The target was a DUF3841 domain-containing protein from Bacillota.

Target sequence: MKEKIRIWTRQDKNILDVLEKEQRYIVKREYIENKLENCAKYYFEVYSWYTMKASEIVPIPNDVKYPIWVSITPDFMLQRTPGTVILELLVDKDLVIVTDTEKWGRVVNLWYVPLSKEDEEEYDKKLNNYGISNCSNAYISGFYPHLKSEIIKSWSRLFDNSYSLSNLKQGTIWEVKKEWVQKVIR

Starting nanobody, numbered sequentially along the chain: DVQLVESGGGLVQAGGSLRVSCAASGRTSIINAMGWFRQAPGKEREFVAAINWAFGATYYADSVKGRFTISRDSAKNTVYLQMNSLKPEDTAVYYCAAQLFFSGDPPTGPEDYQYWGQGTQVTVSS

Co-folded model of the target and the binder:
């Protein structure tokens, strides 16, 4: 018997039409490109990495390439905006990938995910020795491939549940199925 | 837990310039973006400008584009809004905001921000 979990996601109201007609919603590439414009390249690199690693935890459907972000507690739920709805979903707990919000914030900003405060301080010293004050520049500049490799390698700590960097958590799922929808908040 | 403190507001003549600042403290390592919003008496809070923390991408409301510039000083965890060519309709309380949770959307709506400052008054006299 699979344990169920209640989660929330804010989506464009057109999701309701998609769920009615196709019974299923997934994120598509053009949706991300339209949202992120100039930054899309780096977010696609992060999403490509995330999808590869996260699919080892929760199998990804063949036609899915991008995650759907969800709130896993009501007090962290995104609020509705014009043109959007909030879907309250009831899903198998095993379909939801939960991660530490600070670890994710570091990954999405192209930063090093430390093992500890001491590790963070040591890595900051390393960057400072290269004259780098912003960790993102170690990734973006193209002049520090060994630092970029170390940064990317550190991102696997996103899935390491033996320790946390924050008390805040968030989740992803691969798809929304119509039968999961319990409530539509307008 | 992030705390935001605005400063630099005041009274200025139309056509003048003013720079407001927002210092972030606490758990600033989890900030994805910083933004400025403003609210005039009897009106809804409106988006002014935002900056993505990692890439420095900037976003502006049409009403301020070309006149206002958002920037950051990463060493000080501070975001600035340089306001030039000020008009009486720019009079408002200016709020700094921080986005913690990446939503996948450009951070131009107040719903995208989890932490807010107390605001600083900007008054533009004619």
């Amino acid at each position: 018997m699979k344990e169920k979990i209640r989660i929330w996601t804010r989506q464009d109201k057109n999701i309701l039409d998609v769920l009615e007609k196709e019974q299923r919603y997934i994120v598509k590439r053009e949706y991300i490109e339209n949202k992120l414009e100039n930054c899309a390249k780096y977010y696609f690199e992060v999403y490509s990495w995330y999808t590869m690693k996260a699919s080892e935890i929760v199998p990804i459907p063949n036609d899915v390439k991008y995650p759907i972000w969800v709130s896993i507690t009501p007090d962290f739920m995104l609020q509705r905006t014009p043109g959007t709805v909030i879907l309250e979903l009831l899903v198998d707990k095993d379909l939801v990938i939960v991660t530490d919000t600070e670890k994710w914030g570091r990954v999405v900003n192209l930063w090093y995910v430390p093992l500890s405060k001491e590790d963070e301080e040591e890595y900051d010293k390393k960057l400072n020795n290269y004259g780098i004050s912003n960790c993102s520049n170690a990734y973006i500049s193209g002049f520090y491939p060994h630092l970029k490799s170390e940064i990317i390698k550190s991102w696997s700590r996103l899935f390491d549940n033996s320790y946390s960097l924050s008390n805040l958590k968030q989740g992803t799922i691969w798809e929304v199925k119509k039968e999961w929808v319990q409530k539509v908040i307008r | 837990d992030v705390q935001l403190v605005e400063s630099g507001g005041g009274l200025v003549q139309a056509g003048g310039s003013l720079r407001v600042s927002c210092a972030a403290s606490g758990r600033t390592s989890i900030i994805n973006a910083m933004g400025w919003f403003r609210q005039a008496p009897g009106k809804e809070r409106e988006f002014v400008a935002a900056i993505n923390w990692a890439f420095g991408a900037t976003y502006y409301a049409d009403s301020v584009k070309g006149r206002f510039t958002i920037s950051r000083d990463s060493a000080k965890n501070t975001v600035y809004l340089q306001m030039n060519s000020l008009k009486p309709e720019d009079t408002a309380v200016y709020y700094c905001a921080a986005q913690l949770f990446f939503s996948g959307d450009p951070p131009t709506g107040p719903e995208d921000y989890q932490y807010w400052g107390q605001g600083t008054q900007v008054t533009v006299s004619s």

All structures and binding effects here were computed, and only experiments could confirm them.

## Step 1: N32F and E111K

Introducing N32F in CDR1 and E111K in CDR3 made the modelled interaction stronger. Asn32 had hydrogen-bonded to the target's Asn109, whereas Phe32 lay against its helical residues Tyr43 and Val108, a nonpolar surface suited to an aromatic ring. Position 111 moved from the target's Thr81 to Gln79, and the binder's Ala54 lost a backbone hydrogen bond. Neither substitution could be credited alone, and both entered the template, the best design so far.

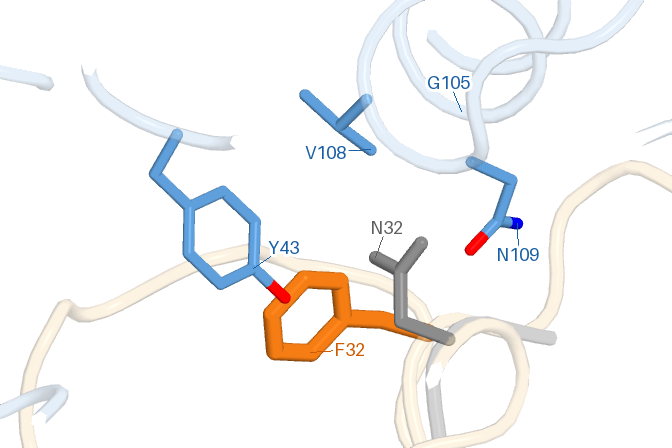
N32F near the target's Tyr43, Val108 and Asn109, with the old side chain gray, the new one orange and target residues blue. In every panel, a dashed line is a polar contact in that particular model; some don't hold up in repeat predictions, and the text doesn't count them.

## Step 2: F101T and K111D

With F101T and K111D, both in CDR3, the modelled interaction weakened. Phe101 had rested against the target's Phe76 and Thr101, but the smaller threonine only grazed Phe76. Asp111 still met the target's Gln79. Lost nonpolar contact was a plausible cause, although the charge reversal may also have mattered.

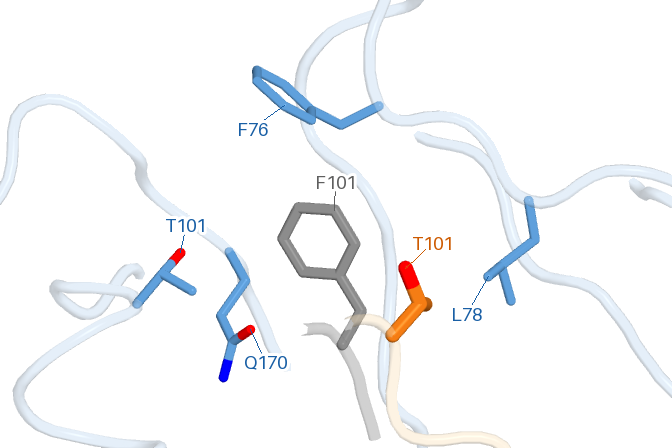
F101T beside the target's Phe76 and Thr101.

## Step 3: I30P and G109E

The pair I30P in CDR1 and G109E in CDR3 left the modelled interaction much weaker. In the template, Ile30 contacted the target's Glu102 and Gly109 brushed its Thr81. The variant could not be placed reliably, so its contacts were unknown. Proline restricts the backbone and glycine frees it, so either substitution might have distorted a loop.

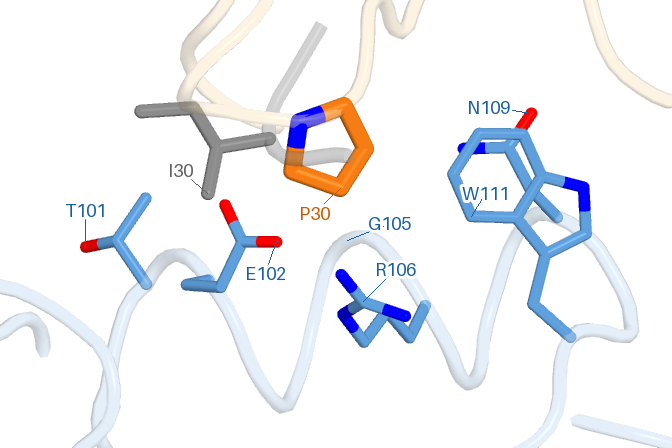
I30P near the target's Glu102 and Arg106.

## Step 4: D105G and K111D

A weaker modelled interaction followed D105G and K111D in CDR3. Asp105 had formed salt bridges with the target's Arg10 and Lys35, which glycine cannot make, and Lys111 had touched its Gln79. The variant's position was uncertain, leaving the cause open, though Asp111 had now appeared in two unfavorable pairs.

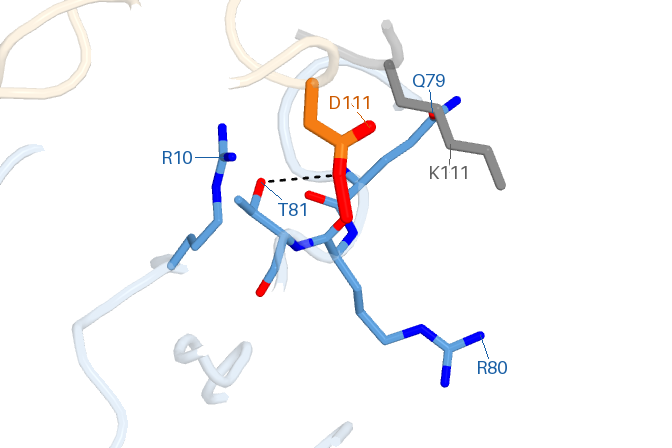
K111D near the target's Arg10, Gln79 and Thr81.

## Step 5: S29A and F102G

Combining S29A in CDR1 with F102G in CDR3 weakened the modelled interaction. Ser29 had hydrogen-bonded to the target's Arg106, and Phe102 had nestled among its Tyr43, Tyr47 and Trp69. No dependable arrangement emerged for the variant, but removing a whole ring from this aromatic cluster seemed the likelier cost.

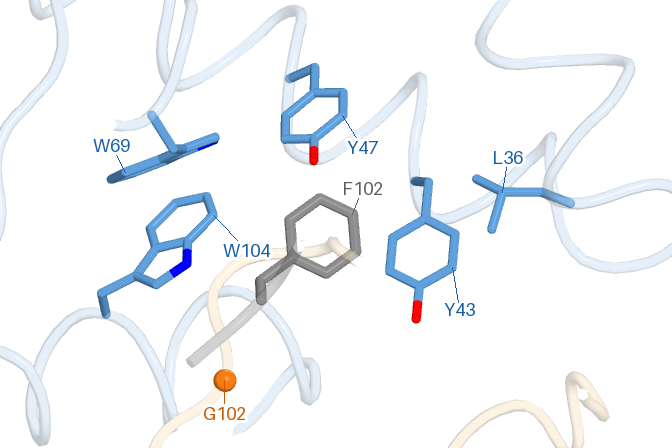
F102G among the target's Tyr43, Tyr47 and Trp69.

## Step 6: L100P and D112N

The CDR3 substitutions L100P and D112N made the modelled interaction far weaker, and the variant's placement was unreliable. Leu100 had only skimmed the target's Thr101, while Asp112 had formed a salt bridge with Arg10 on a target strand. Asparagine has a similar shape but no charge. Either that loss or proline's backbone constraint could have been responsible.

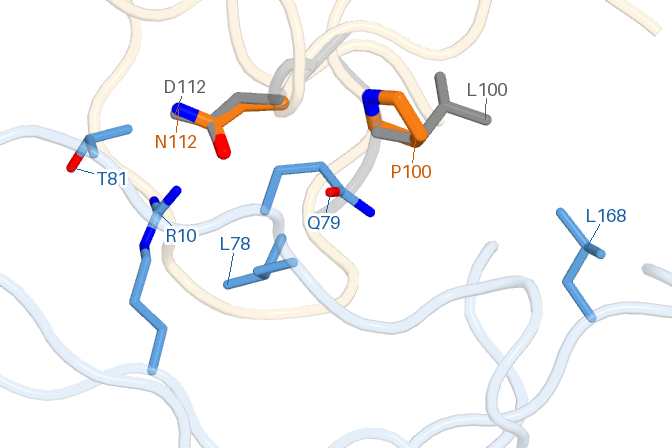
D112N and L100P near the target's Arg10 and Leu168, with the variant laid onto the earlier design's pose.

## Step 7: F32I and D112Y

When F32I and D112Y were introduced, the modelled interaction weakened sharply. They removed the ring lying against the target's Tyr43 and Val108, and the charge paired with its Arg10. The new contacts could not be established. Both replacements of Asp112 had now accompanied large losses, suggesting that its salt bridge mattered, although neither was tested alone.

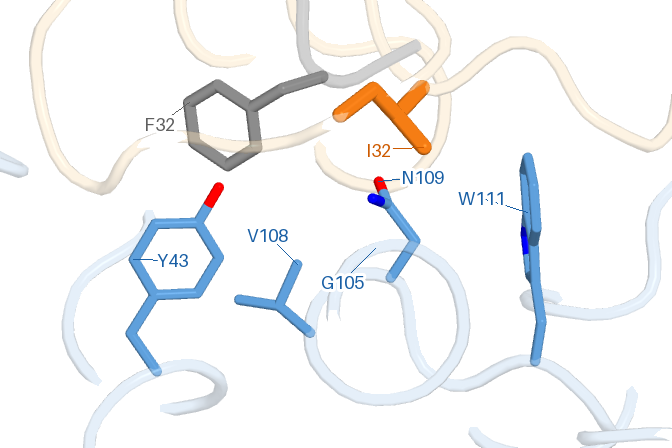
F32I beside the target's Tyr43 and Val108.

## Step 8: A54S and F101Y

The modelled interaction was essentially unchanged by A54S in CDR2 and F101Y in CDR3. Ser54 kept alanine's contact with the target's Asn109 and added hydrogen bonds to Asn109 and Trp111. Tyr101 retained the target's Phe76 and Thr101 and also reached Leu168. Hydrogen bonds may gain little when they merely replace bonds to water, and the template stayed as it was.

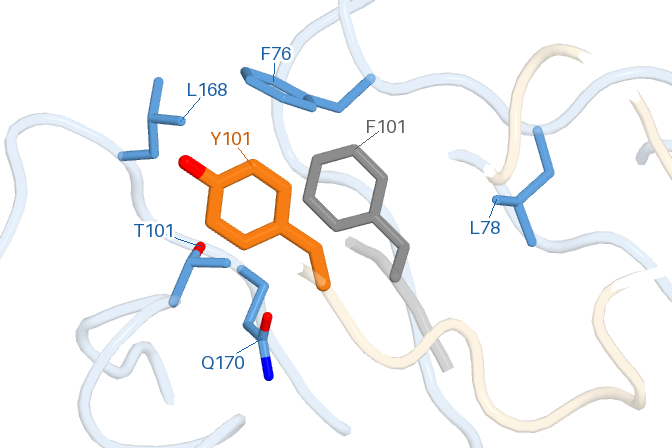
F101Y near the target's Phe76, Thr101 and Leu168.

## Step 9: S29G and F102G

Placing glycine at two positions, through S29G and F102G, gave a weaker modelled interaction. The hydroxyl that had bonded to the target's Arg106 was gone, as was the ring in its aromatic cluster. Although the variant's orientation was uncertain, the resemblance to step 5 supported a role for Phe102 without excluding one for Ser29.

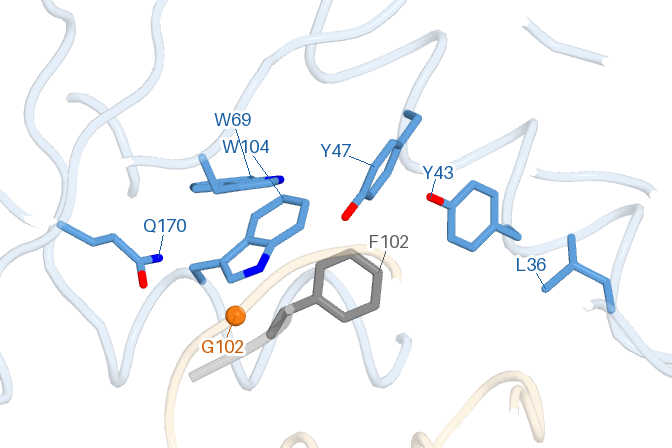
F102G near the target's Tyr43, Tyr47, Trp69 and Trp104.

## Step 10: I30R and F32L

After I30R and F32L in CDR1, the modelled interaction remained about the same. Arg30 added a salt bridge to the existing contact with the target's Glu102, but approached the like-charged Arg106, perhaps cancelling the benefit. Leu32 met the target's Gly105, Asn109 and Trp111 instead of Tyr43 and Val108. A ring at position 32 thus seemed dispensable in this pairing, but neither substitution was kept.

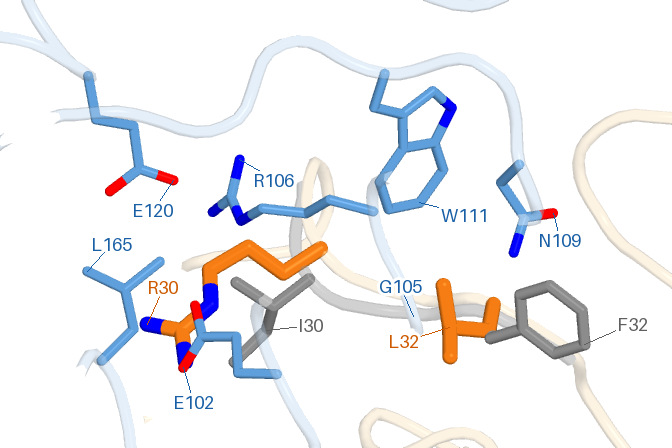
I30R and F32L near the target's Glu102, Arg106 and Asn109, with the old binder laid onto the new pose.

## Step 11: A57F and G104D

With A57F in CDR2 and G104D in CDR3, the modelled interaction strengthened. Ala57 had touched the target's Cys39, and the larger Phe57 also covered Leu36 in the same loop. Gly104 had scarcely met the target, whereas Asp104 hydrogen-bonded to its Tyr43 and Tyr47, whose hydroxyls are good partners for a carboxylate.

The binder also shifted. Its Phe32 left the target's Tyr43 for Thr101, Trp104 and Gly105, and its Asn52 lost a hydrogen bond to Tyr43. The gain may therefore have reflected the overall fit as well as the new side chains. Both substitutions joined the template.

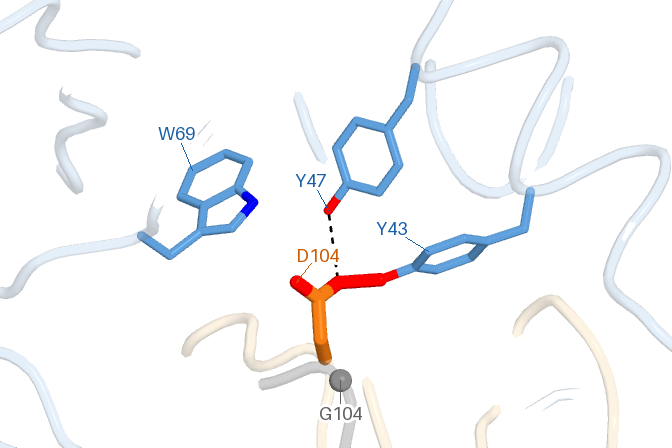
G104D beside the target's Tyr43, Tyr47 and Trp69.

## Step 12: A54E and D105S

The substitutions A54E and D105S weakened the modelled interaction. Ala54 had fitted against the target's Val108 and Asn109, but the longer, charged glutamate lay against Trp111 and hydrogen-bonded to Ser136. Ser105 gave up aspartate's salt bridge with the target's Lys35 and made only faint contact. The binder's Ser29 and Ser74 also lost hydrogen bonds, so the cost may have been spread across the interface.

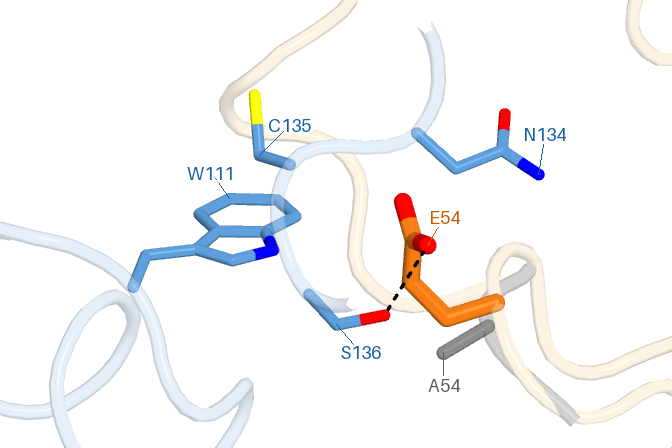
A54E near the target's Trp111 and Ser136, with the old binder laid onto the new pose.

## Step 13: F101R and D105T

Making F101R and D105T in CDR3 produced a stronger modelled interaction. Arg101 lost phenylalanine's contacts with the target's Thr101, Leu168 and Gln170, but stayed against Phe76 and hydrogen-bonded to the Asp75 backbone. Thr105 exchanged the Lys35 salt bridge for a hydrogen bond to the target's Arg10 and close contact with Arg10, Gln11 and Thr84.

Nearby, the binder's Ser103 bonded to Arg10, and its Asp104 left Tyr43 and bonded to Gln11. This polar network along a target strand plausibly outweighed the losses. Threonine's extra methyl group might explain a closer fit than serine's, though the partner substitutions differed. The pair was carried forward.

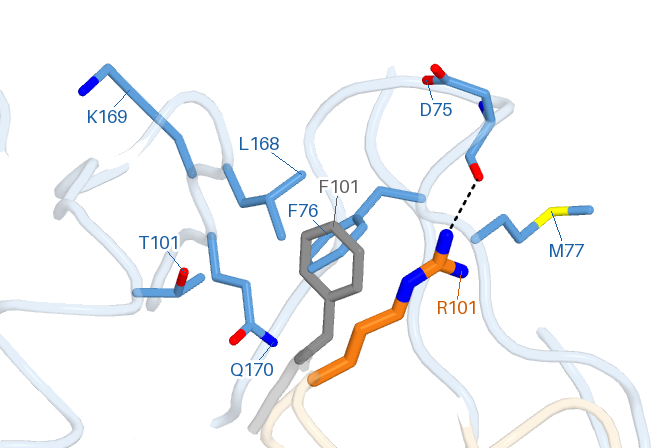
F101R near the target's Asp75, Phe76 and Leu168.

## Step 14: I30T and S103T

Little changed in the modelled interaction with I30T and S103T. Thr30 contacted the target's Glu102 as isoleucine had. Thr103 leaned on the target's Leu78 in place of serine's hydrogen bond to Arg10, while the binder's Ile31 and Asp104 gained backbone hydrogen bonds. These exchanges apparently balanced, and the template was retained.

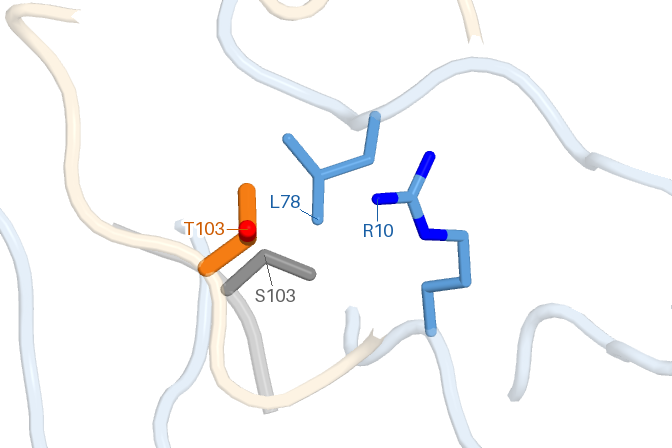
S103T near the target's Arg10 and Leu78.

## Step 15: S29A and T105E

Under S29A and T105E, the modelled interaction became weaker. Ala29 preserved serine's contacts with the target's Arg106 and Trp111 and added Glu102. Glu105 restored a salt bridge to the target's Lys35, but threonine's strand contacts vanished, along with the hydrogen bonds from the binder's Ser103 to Arg10 and Asp104 to Gln11 and the Trp69 backbone. The salt bridge and other new contacts appeared to be poor compensation for that network.

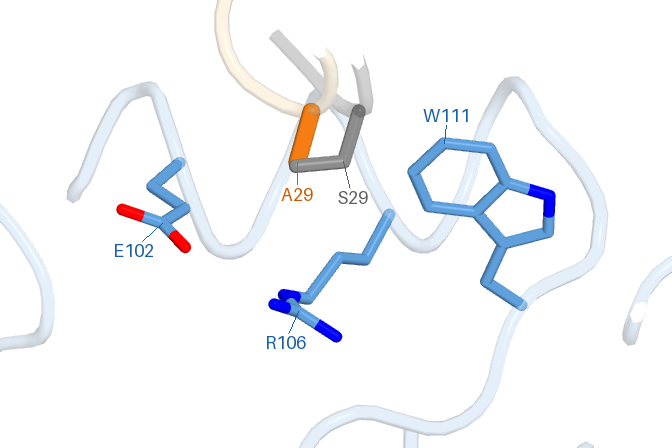
S29A beside the target's Glu102, Arg106 and Trp111.

## Step 16: S29A and L100H

Pairing S29A with L100H strengthened the modelled interaction. Ala29 again lay against the target's Glu102, Arg106 and Trp111; serine had made no hydrogen bond in this template, so its hydroxyl was probably expendable. Leu100 had hardly reached the target's Thr101, whereas the histidine ring settled against Leu168. The binder's Thr105 lost some packing but kept its hydrogen bond to Arg10. Both substitutions entered the template, and the contrast with step 15 pointed to T105E as the likely liability there.

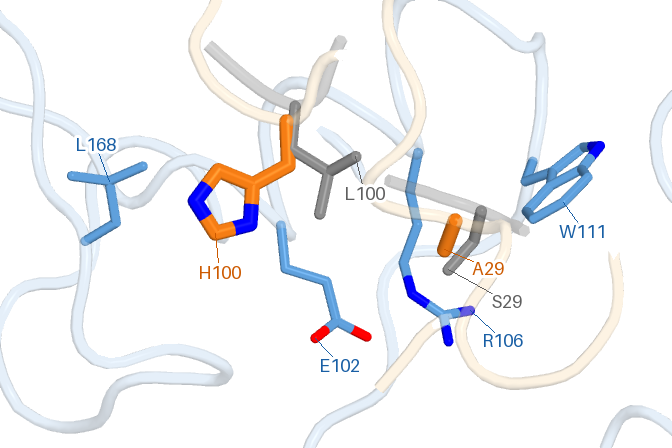
S29A and L100H near the target's Glu102, Arg106, Trp111 and Leu168.

## Step 17: W53F and R101S

Introducing W53F in CDR2 and R101S in CDR3 made the modelled interaction weaker. Both rings at position 53 only brushed the target's Asn109. Arg101 had lain against the target's Phe76, but serine lost that contact and merely grazed Leu168 and Gln170. Although the binder's Thr105 regained some packing, the result echoed step 2, suggesting that position 101 needed a large side chain.

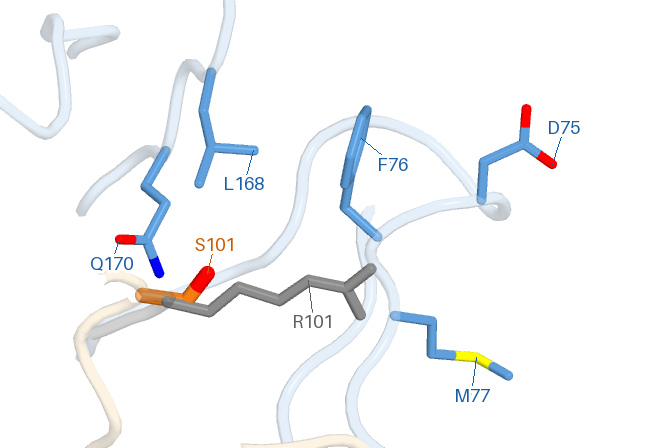
R101S near the target's Phe76, Leu168 and Gln170.

## What the predictions favored

The best design was the template from step 16, carrying S29A, N32F, A57F, L100H, F101R, G104D, D105T and E111K. Its modelled interaction was far stronger than that of the starting nanobody, and its interface was predicted with confidence.

Final sequence: DVQLVESGGGLVQAGGSLRVSCAASGRTAIIFAMGWFRQAPGKEREFVAAINWAFGFTYYADSVKGRFTISRDSAKNTVYLQMNSLKPEDTAVYYCAAQHRFSDTPPTGPKDYQYWGQGTQVTVSS

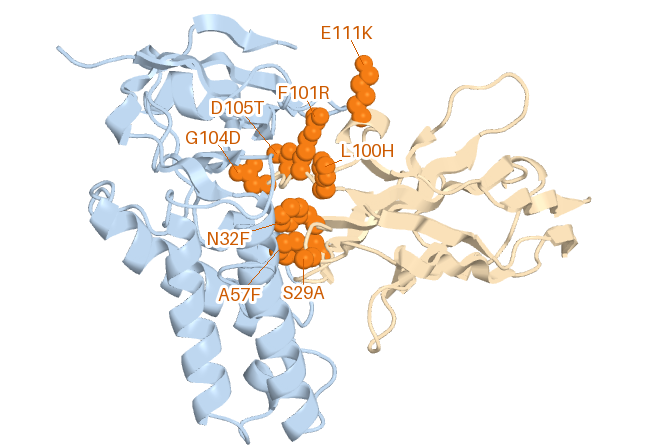
The final complex, with the target pale blue, the binder pale orange and side chains differing from the start as orange spheres.

Because substitutions came in pairs, the preferences at single positions remained inferences. The predictions favored large nonpolar side chains against the target's helices and neighboring surface: binder Phe32 at Thr101, Trp104 and Gly105, Phe55 and Phe57 around Tyr43, and Phe102 at Trp69 and Trp104. Small residues suited binder positions 29 and 54, while His100 and a large residue at 101 covered the target's Leu168 and Phe76.

Polar groups were favored along the target's Arg10 and Gln11, supplied by binder Ser103, Asp104, Thr105 and especially the charged Asp112. The binder's Arg27 kept a salt bridge with the target's Glu102 but was never varied.

The changes to avoid, by these predictions, were neutralizing the binder's Asp112, shrinking residues 101 or 102, placing proline at 30 or 100, and putting acidic residues at 54, 109 or 111. At position 105, a threonine facing the target's Arg10 was favored over an acid reaching for its Lys35.